# Substitutions in an antibody Fv designed against PutR

The binder covered a patch of PutR made up of two helices, a short strand and the loops beside them. PutR is a gammaproteobacterial transcriptional activator of PutA and PutP. Structures and binding effects here all came from computational prediction, and none was measured.

Target: MRRLERDGFITGYVALADAALLNANTVAFIQVLLTNTSTENLRAFNREMRALAEVESCHMVAGGFDYLIKIRCADMQHYQRFLGEKLAAIPLVAQTHTYVVIEEVKSETAIPLDNVPR

Starting Fv: VH: EVQLVESGAEVKKPGASVKVSCKASGYSNTYYSLTWVRQAPGQGLEWMGWIVMYSGTTNYAQRLQGRVTMTTDTSTSTAYMELRSLRSDDTAVYYCARIRSSGGYQFVKWLDPWGQGTLVTVSS VL: DIQMTQSPSSLSASVGDRVTITCRASQSINSYLNWYQQKPGKAPKLLISAASSLESGVPSRFSGSGSGTDFTLTISSLQPDDFATYYCQQSKNYPWTFGQGTKLEIK

Backbone model:
């Protein structure tokens, strides 16, 4: 453990939590298309995403839209407020498409050690 | 109901700066954005830029880049627009307005409500 | 930048007339078009959002149509309160741009 941390292979530790016990049962993925994709606009959007507590992950992607975000909320009413108040308040956001998660079949943060090259 | 109240009229000399305030009321939180639009006497409307209230994130019209600064004070629900190095052609009414958005698939943006406007006169 | 061109620049009409004002964008803006009314000494007032959505409190004689590059504001039966300047505005791309305005005057 100490050697892997010293050499930079282990960058930290996390605790895994039960989402139902935390009253955080609603998960959605949102595709986001921005009005402008300039470097300045991307930096502005990144700053906004880092500020929003409901955003669990945010990835800039290549393809037909600009970002894929994962949000975690208490319920669908919380999701509706997030979309209609917080996300809609960002002037750069032109379009969104939402995919509400019905079941989390696999959601792991750990890197399997069997796949790590020696 | 959401209302926007702007600061009073200003008379300035060329080369000076002006700072216009826009106080918002009727909001329950800071998750909204404001824009500034100006109108020279007898002329049309020119978009100047926007600011996100809770983060202070800004985007300015290219024509004004370097001369305009927008800021927020979330404790008083007030946005400020400062225009520096004033010229006579900066004489205009300066409006703040709330940016609203449609829901659903496409987020169409529009301006409602508007402040009452602040007349800024730049004369030598 | 997206140029917005309104037609006509001014218009004289009588109470009860049907009035049509057009707005043309220099490139497609889908339905990202809004209409505002402005009276002298007053701030603009939103009439129509997203090309065709009538704002709450706006009389039903106002309507908007169009998509892409060509848009129309129609007043079906003019009232005395409708004499004002009308602006279209695109919100597809920054910078947001307005048409030059259409002044509607009493005949």
């Amino acid at each position: 453990m100490r050697r892997l941390e010293r050499d930079g292979f282990i960058t930290g530790y996390v605790a895994l939590a039960d989402a139902a016990l935390l009253n955080a049962n609603t998960v959605a993925f949102i595709q986001v298309l921005l009005t402008n994709t300039s470097t300045e606009n991307l930096r502005a959007f990144n700053r906004e995403m880092r500020a929003l507590a409901e955003v669990e992950s945010c990835h800039m992607v290549a393809g037909g839209f600009d970002y894929l975000i994962k949000i975690r909320c208490a319920d669908m009413q919380h999701y509706q407020r997030f979309l209609g108040e917080k996300l809609a308040a960002i002037p750069l956001v032109a379009q969104t498409h939402t995919y509400v998660v019905i079941e989390e079949v696999k959601s792991e943060t750990a890197i399997p050690l069997d796949n790590v090259p020696r | 109901e959401v209302q926007l109240v702007e600061s009073g009229a200003e008379v300035k000399k060329p080369g000076a700066s002006v700072k216009v305030s826009c106080k918002a009321s009727g909001y329950s939180n800071t998750y909204y954005s404001l824009t500034w639009v100006r109108q020279a006497p007898g002329q049309g409307l020119e978009w100047m830029g926007w600011i996100v209230m809770y983060s202070g994130t800004t985007n300015y019209a290219q024509r004004l880049q370097g001369r305009v600064t927008m800021t927020t004070d979330t404790s008083t629900s007030t946005a400020y627009m400062e225009l520096r190095s004033l010229r006579s052609d900066d004489t205009a009414v300066y409006y703040c307005a709330r940016i609203r958005s449609s829901g659903g698939y496409q987020f169409v943006k529009w301006l409602d409500p508007w402040g009452q406007g602040t007349l800024v006169t730049v004369s030598s | 930048d997206i140029q917005m061109t309104q037609s006509p620049s001014s218009l004289s009409a009588s109470v009860g007339d049907r009035v049509t004002i057009t707005c043309r964008a220099s490139q497609s803006i889908n339905s990202y078009l809004n209409w505002y009314q402005q009276k002298p000494g007053k701030a603009p007032k939103l009439l129509i959002s997203a090309a065709s959505s009538l704002e709450s409190g706006v009389p039903s004689r106002f309507s908007g149509s169009g998509s892409g590059t060509d848009f129309t504001l129609t007043i079906s039966s003019l009232q005395p309160d409708d004499f004002a300047t009308y602006y279209c505005q695109q919100s597809k791309n920054y910078p947001w741009t307005f048409g030059q305005g259409t002044k509607l005057e009493i005949k």

Residues are numbered sequentially along each chain, with H: marking the heavy chain, L: the light chain and no prefix the target. Each trial altered the working design, the best one so far, and was compared with it.

Trial 1. In the computational screen, H:Y105Q/H:F107L was predicted to strengthen binding. Both positions lay in CDR-H3, which paired with the target strand through backbone hydrogen bonds to Thr96 and Ala94. H:Gln105 preserved that pairing and added packing on Thr96 and His97, with a hydrogen bond to His97. H:Leu107 retained the phenylalanine's contacts with Ala88, Val93 and Ala94 but gave up Leu83, Leu87 and Thr96. The new polar contact may have helped, though neither substitution was tested alone. Both were carried forward.

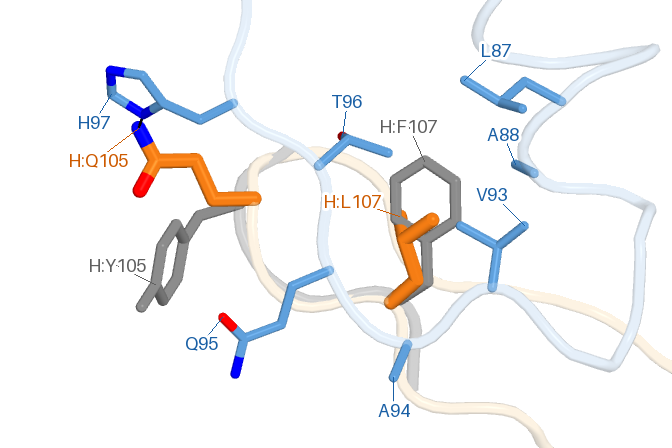
H:Y105Q/H:F107L beside Ala88 and Val93 to His97, with old side chains gray, new ones orange and target residues blue. In every panel, a dashed line is a polar contact in that particular model; the text goes by what most predictions agree on, which may be fewer bonds.

Trial 2. After L:Y32S/L:Y94R, predicted affinity held steady. In CDR-L1, the short serine lost the tyrosine's hydrogen bond to the Ala94 backbone. In CDR-L3, L:Tyr94 had packed on Thr35 and Pro91 and hydrogen-bonded to Asn36 and the Pro91 backbone, whereas arginine bonded to Asn41. That bond and new contacts elsewhere may have offset the losses. The working design stayed as it was.

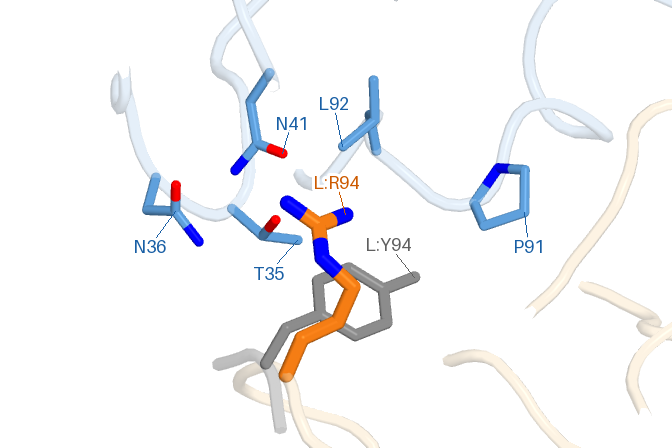
L:Y94R with Thr35, Asn36, Asn41, Pro91 and Leu92.

Trial 3. For the L:Y94F variant, the modelled interface bound better. Removing the hydroxyl cost the hydrogen bond to the Pro91 backbone, and the Thr35 contact also went. The ring now lay against both Pro91 and Leu92, while its backbone still bonded to Asn36. A purely nonpolar ring plausibly suited this hydrophobic loop, although new CDR-H2 hydrogen bonds to Arg47 and Glu48 may have contributed. The substitution was kept.

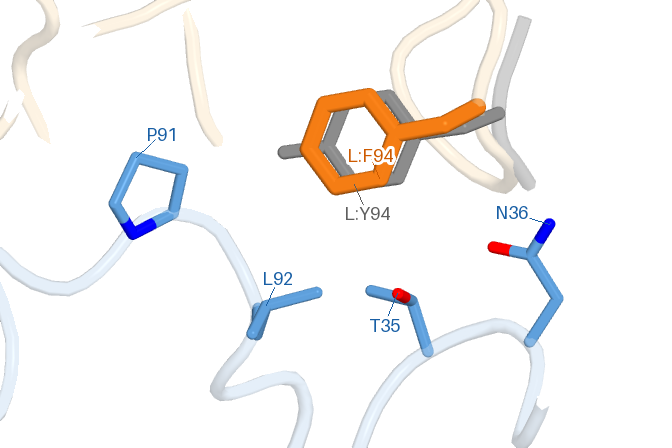
L:Y94F with Thr35, Asn36, Pro91 and Leu92.

Trial 4. Carrying H:V52L/H:Y54N/L:L33F, the binder was predicted to bind better than the working design. In CDR-H2, H:Val52 had touched only Glu48, while the longer leucine also reached Ile90 and Pro91. H:Asn54 gave up the tyrosine's hydrogen bond to Glu48 and its packing on Leu52, which H:Tyr31 now touched instead. Position L:33 had no lasting target contact before or after. Fuller hydrophobic packing was a reasonable explanation, but the effects could not be separated. All three joined the working design.

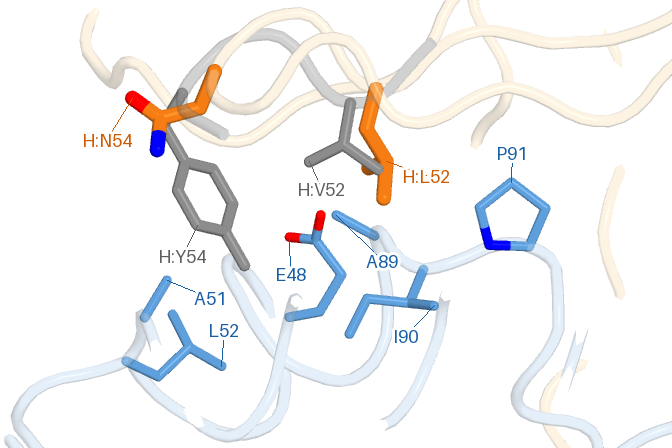
H:V52L/H:Y54N with Glu48, Leu52, Ile90 and Pro91.

Trial 5. The screen predicted that H:L52G/H:T57V/H:L107W would weaken binding. With no side chain, H:Gly52 lost Ile90 and Pro91 and only grazed Glu48. H:Val57 packed on Ala44, Arg47 and Glu48 but lacked the threonine hydroxyl that had bonded to the two charged residues. H:Trp107 added packing on Gln95 and Thr96 and a hydrogen bond to Thr96. Either the CDR-H2 losses outweighed these gains or the bulky indole carried its own cost. The variant was set aside.

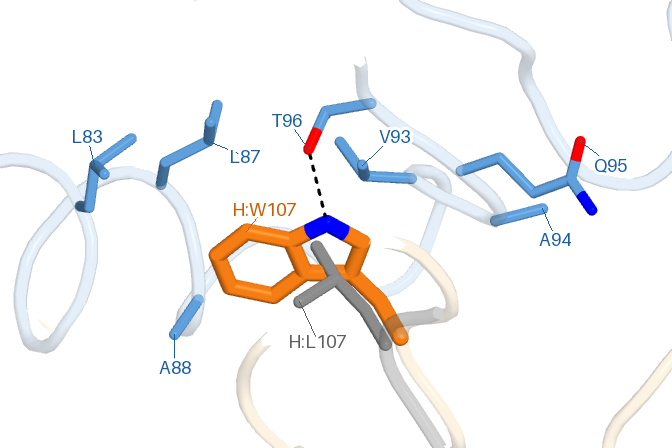
H:L107W with Leu83, Leu87, Ala88 and Val93 to Thr96.

Trial 6. With H:S33A/H:N54H, computed affinity was about the same. In CDR-H1, alanine kept the serine's packing on Pro91 but lost its hydrogen bond to the Ala89 backbone. H:His54 bonded to Glu48, where asparagine had made no stable contact. The changes could have cancelled, or each could have mattered little. Neither was kept.

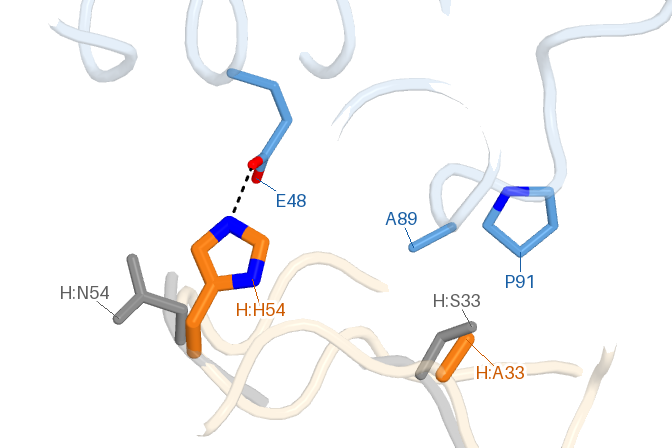
H:S33A/H:N54H with Glu48, Ala89 and Pro91.

Trial 7. For H:S33A alone, the modelled interface bound no differently. The Ala89 hydrogen bond again disappeared and the Pro91 packing remained, while L:Tyr32 gained packing on Ala94. The hydroxyl therefore seemed dispensable, perhaps because a bond to the target barely repaid the loss of its bonds to water. Serine remained in the working design.

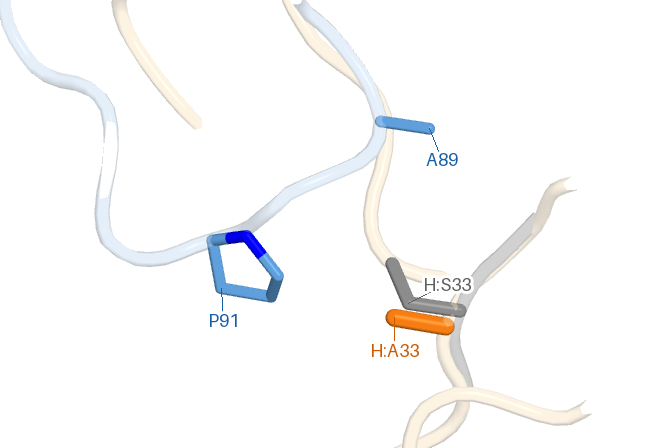
H:S33A with Ala89 and Pro91.

Trial 8. Carrying H:T57L, the binder was expected to bind much like the working design. Leucine stayed on Ala44 but could not hydrogen-bond to Arg47 or Glu48. Nearby, H:Leu52 came away from Ile90 and Pro91, while H:Tyr31 picked up Ile90. This suggested that the threonine's bonds were not essential, and that H:Leu52's loop contacts could be spared when a neighbour partly covered for them. The substitution was dropped.

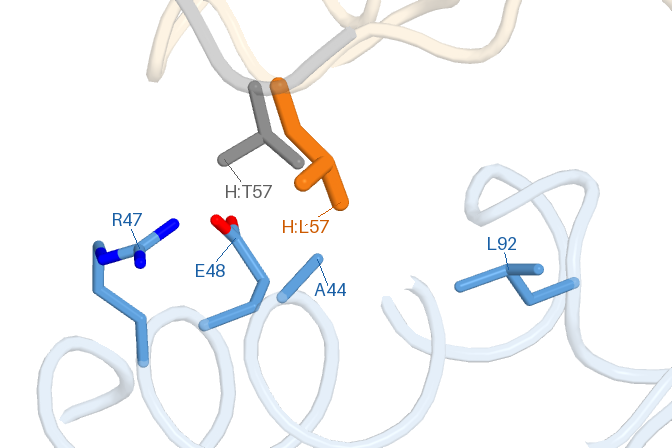
H:T57L with Ala44, Arg47, Glu48 and Leu92.

Trial 9. In the screen, H:T58A/L:N93D was predicted to leave binding unchanged. H:Thr58, in CDR-H2, had made no regular target contact, and alanine merely brushed Glu40. In CDR-L3, L:Asn93 had packed on Asn36, whereas aspartate touched Thr35 and Asn36 only lightly. Both positions appeared peripheral, and neither substitution was retained.

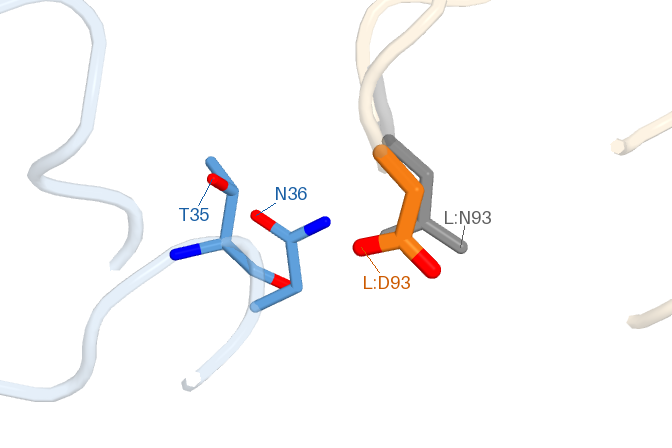
L:N93D with Thr35 and Asn36.

Trial 10. Following H:N54H/L:K92R, predicted affinity stayed level. Histidine again bonded to Glu48, this time with H:Ser33 intact, so that bond seemed to add little. In CDR-L3, lysine had skimmed Thr35, and arginine skimmed Thr35 and Ala94, preserving the charge without gaining a firm partner. The pair was not kept.

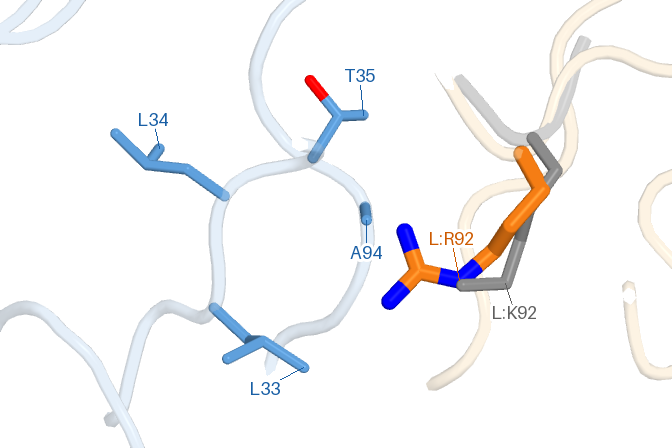
L:K92R with Leu33, Leu34, Thr35 and Ala94.

Trial 11. For the L:N93D variant, the modelled interface bound about as well as the working design's. Aspartate kept the packing on Asn36 and added a hydrogen bond to it. A carboxylate can accept such a bond from an amide, but the cost of shedding water may have consumed the benefit. Asparagine stayed.

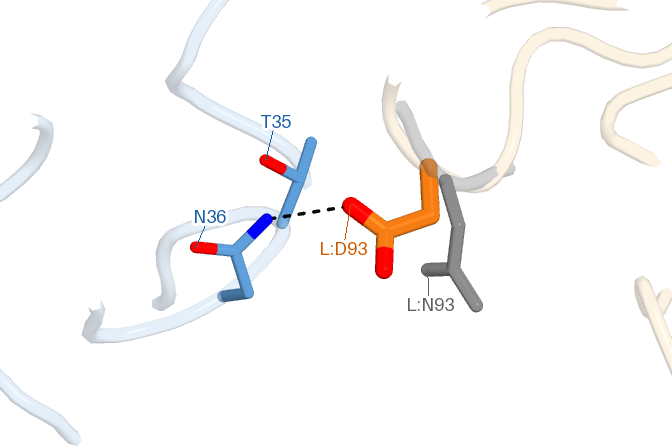
L:N93D with Thr35 and Asn36.

Trial 12. Carrying H:N54H/L:K92R/L:N93D, the binder was predicted to match the working design. H:His54 bonded to Glu48, L:Arg92 grazed Thr35 as lysine had, and L:Asp93 packed on Asn36 without the hydrogen bond. H:Tyr31 lost its contact with Leu52. Combining these polar changes revealed no joint benefit, and none was adopted.

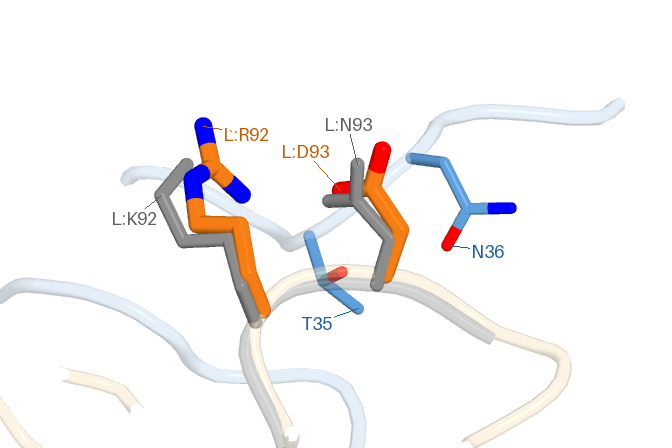
L:K92R/L:N93D with Thr35 and Asn36.

Trial 13. The screen predicted essentially unaltered binding for H:M53F/L:K92R. Although H:53 lay in CDR-H2, neither methionine nor phenylalanine engaged the target consistently, so the ring probably had nothing there to pack against. L:Arg92 again made only glancing contact with Thr35 and Ala94. The working design was retained.

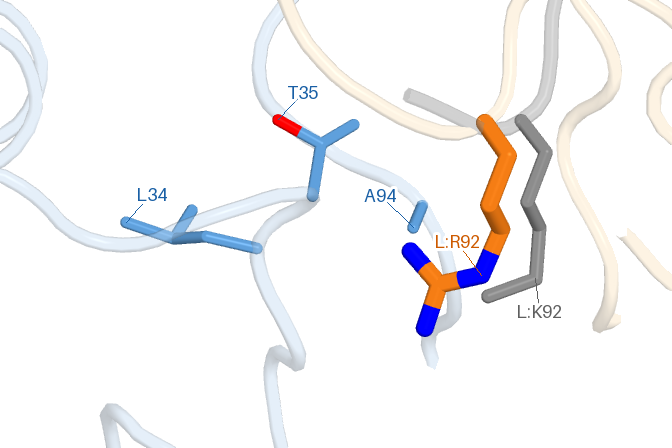
L:K92R with Leu34, Thr35 and Ala94.

Trial 14. As a result of H:S33G/H:L52I/H:L107A, predicted affinity fell. Glycine lost the serine's Ala89 hydrogen bond and also the Pro91 packing that alanine had preserved. H:Ile52 touched the same residues as leucine. H:Ala107 kept its backbone bond to Ala94 and its contact with Val93, but no longer packed on Ala88 or Ala94. Reduced packing at H:33 and H:107 was the likeliest cause, though no single substitution could be blamed. The variant was discarded.

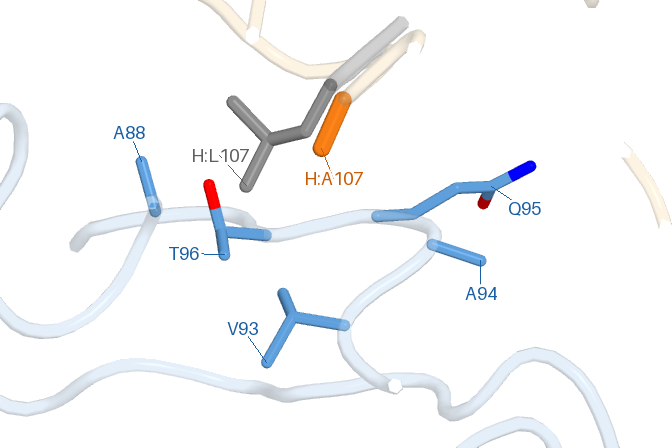
H:L107A with Ala88 and Val93 to Thr96.

The best design overall was the one reached in trial 4, carrying H:V52L/H:Y54N/H:Y105Q/H:F107L/L:L33F/L:Y94F. It was predicted to bind far better than the starting Fv, with a confidently modelled interface.

Final Fv: VH: EVQLVESGAEVKKPGASVKVSCKASGYSNTYYSLTWVRQAPGQGLEWMGWILMNSGTTNYAQRLQGRVTMTTDTSTSTAYMELRSLRSDDTAVYYCARIRSSGGQQLVKWLDPWGQGTLVTVSS VL: DIQMTQSPSSLSASVGDRVTITCRASQSINSYFNWYQQKPGKAPKLLISAASSLESGVPSRFSGSGSGTDFTLTISSLQPDDFATYYCQQSKNFPWTFGQGTKLEIK

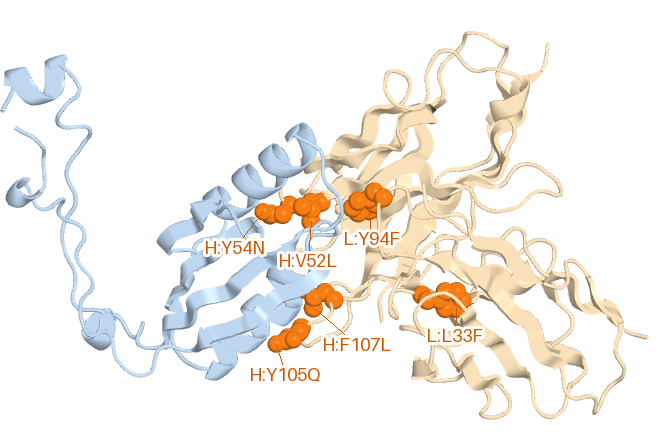
The whole final complex, with the target pale blue, the binder pale orange and side chains that differ from the start as orange spheres.

The predictions favored a binder that enclosed the Ile90–Pro91–Leu92 loop in nonpolar side chains: H:Trp50, H:Leu52, H:Ile99 and L:Phe94, with a small serine or alanine at H:33. They also favored a CDR-H3 that paired with the strand at Ala94 and Thr96, placing a medium-sized leucine at H:107 against Ala88 and Val93 and a polar glutamine at H:105 beside His97. H:Lys109 and L:Tyr32 supplied hydrogen bonds to the target backbone, although their individual worth was not tested.

Extra hydrogen bonds to Glu48 or Asn36 brought no predicted gain, and H:53, H:57, H:58, L:92 and L:93 tolerated alternatives. The predictions argued mainly against stripping side chains from the hydrophobic centre, as with glycine at H:33 or H:52 and alanine at H:107, and gave no support to tryptophan at H:107. Each of those cautions rested on substitutions made in combination.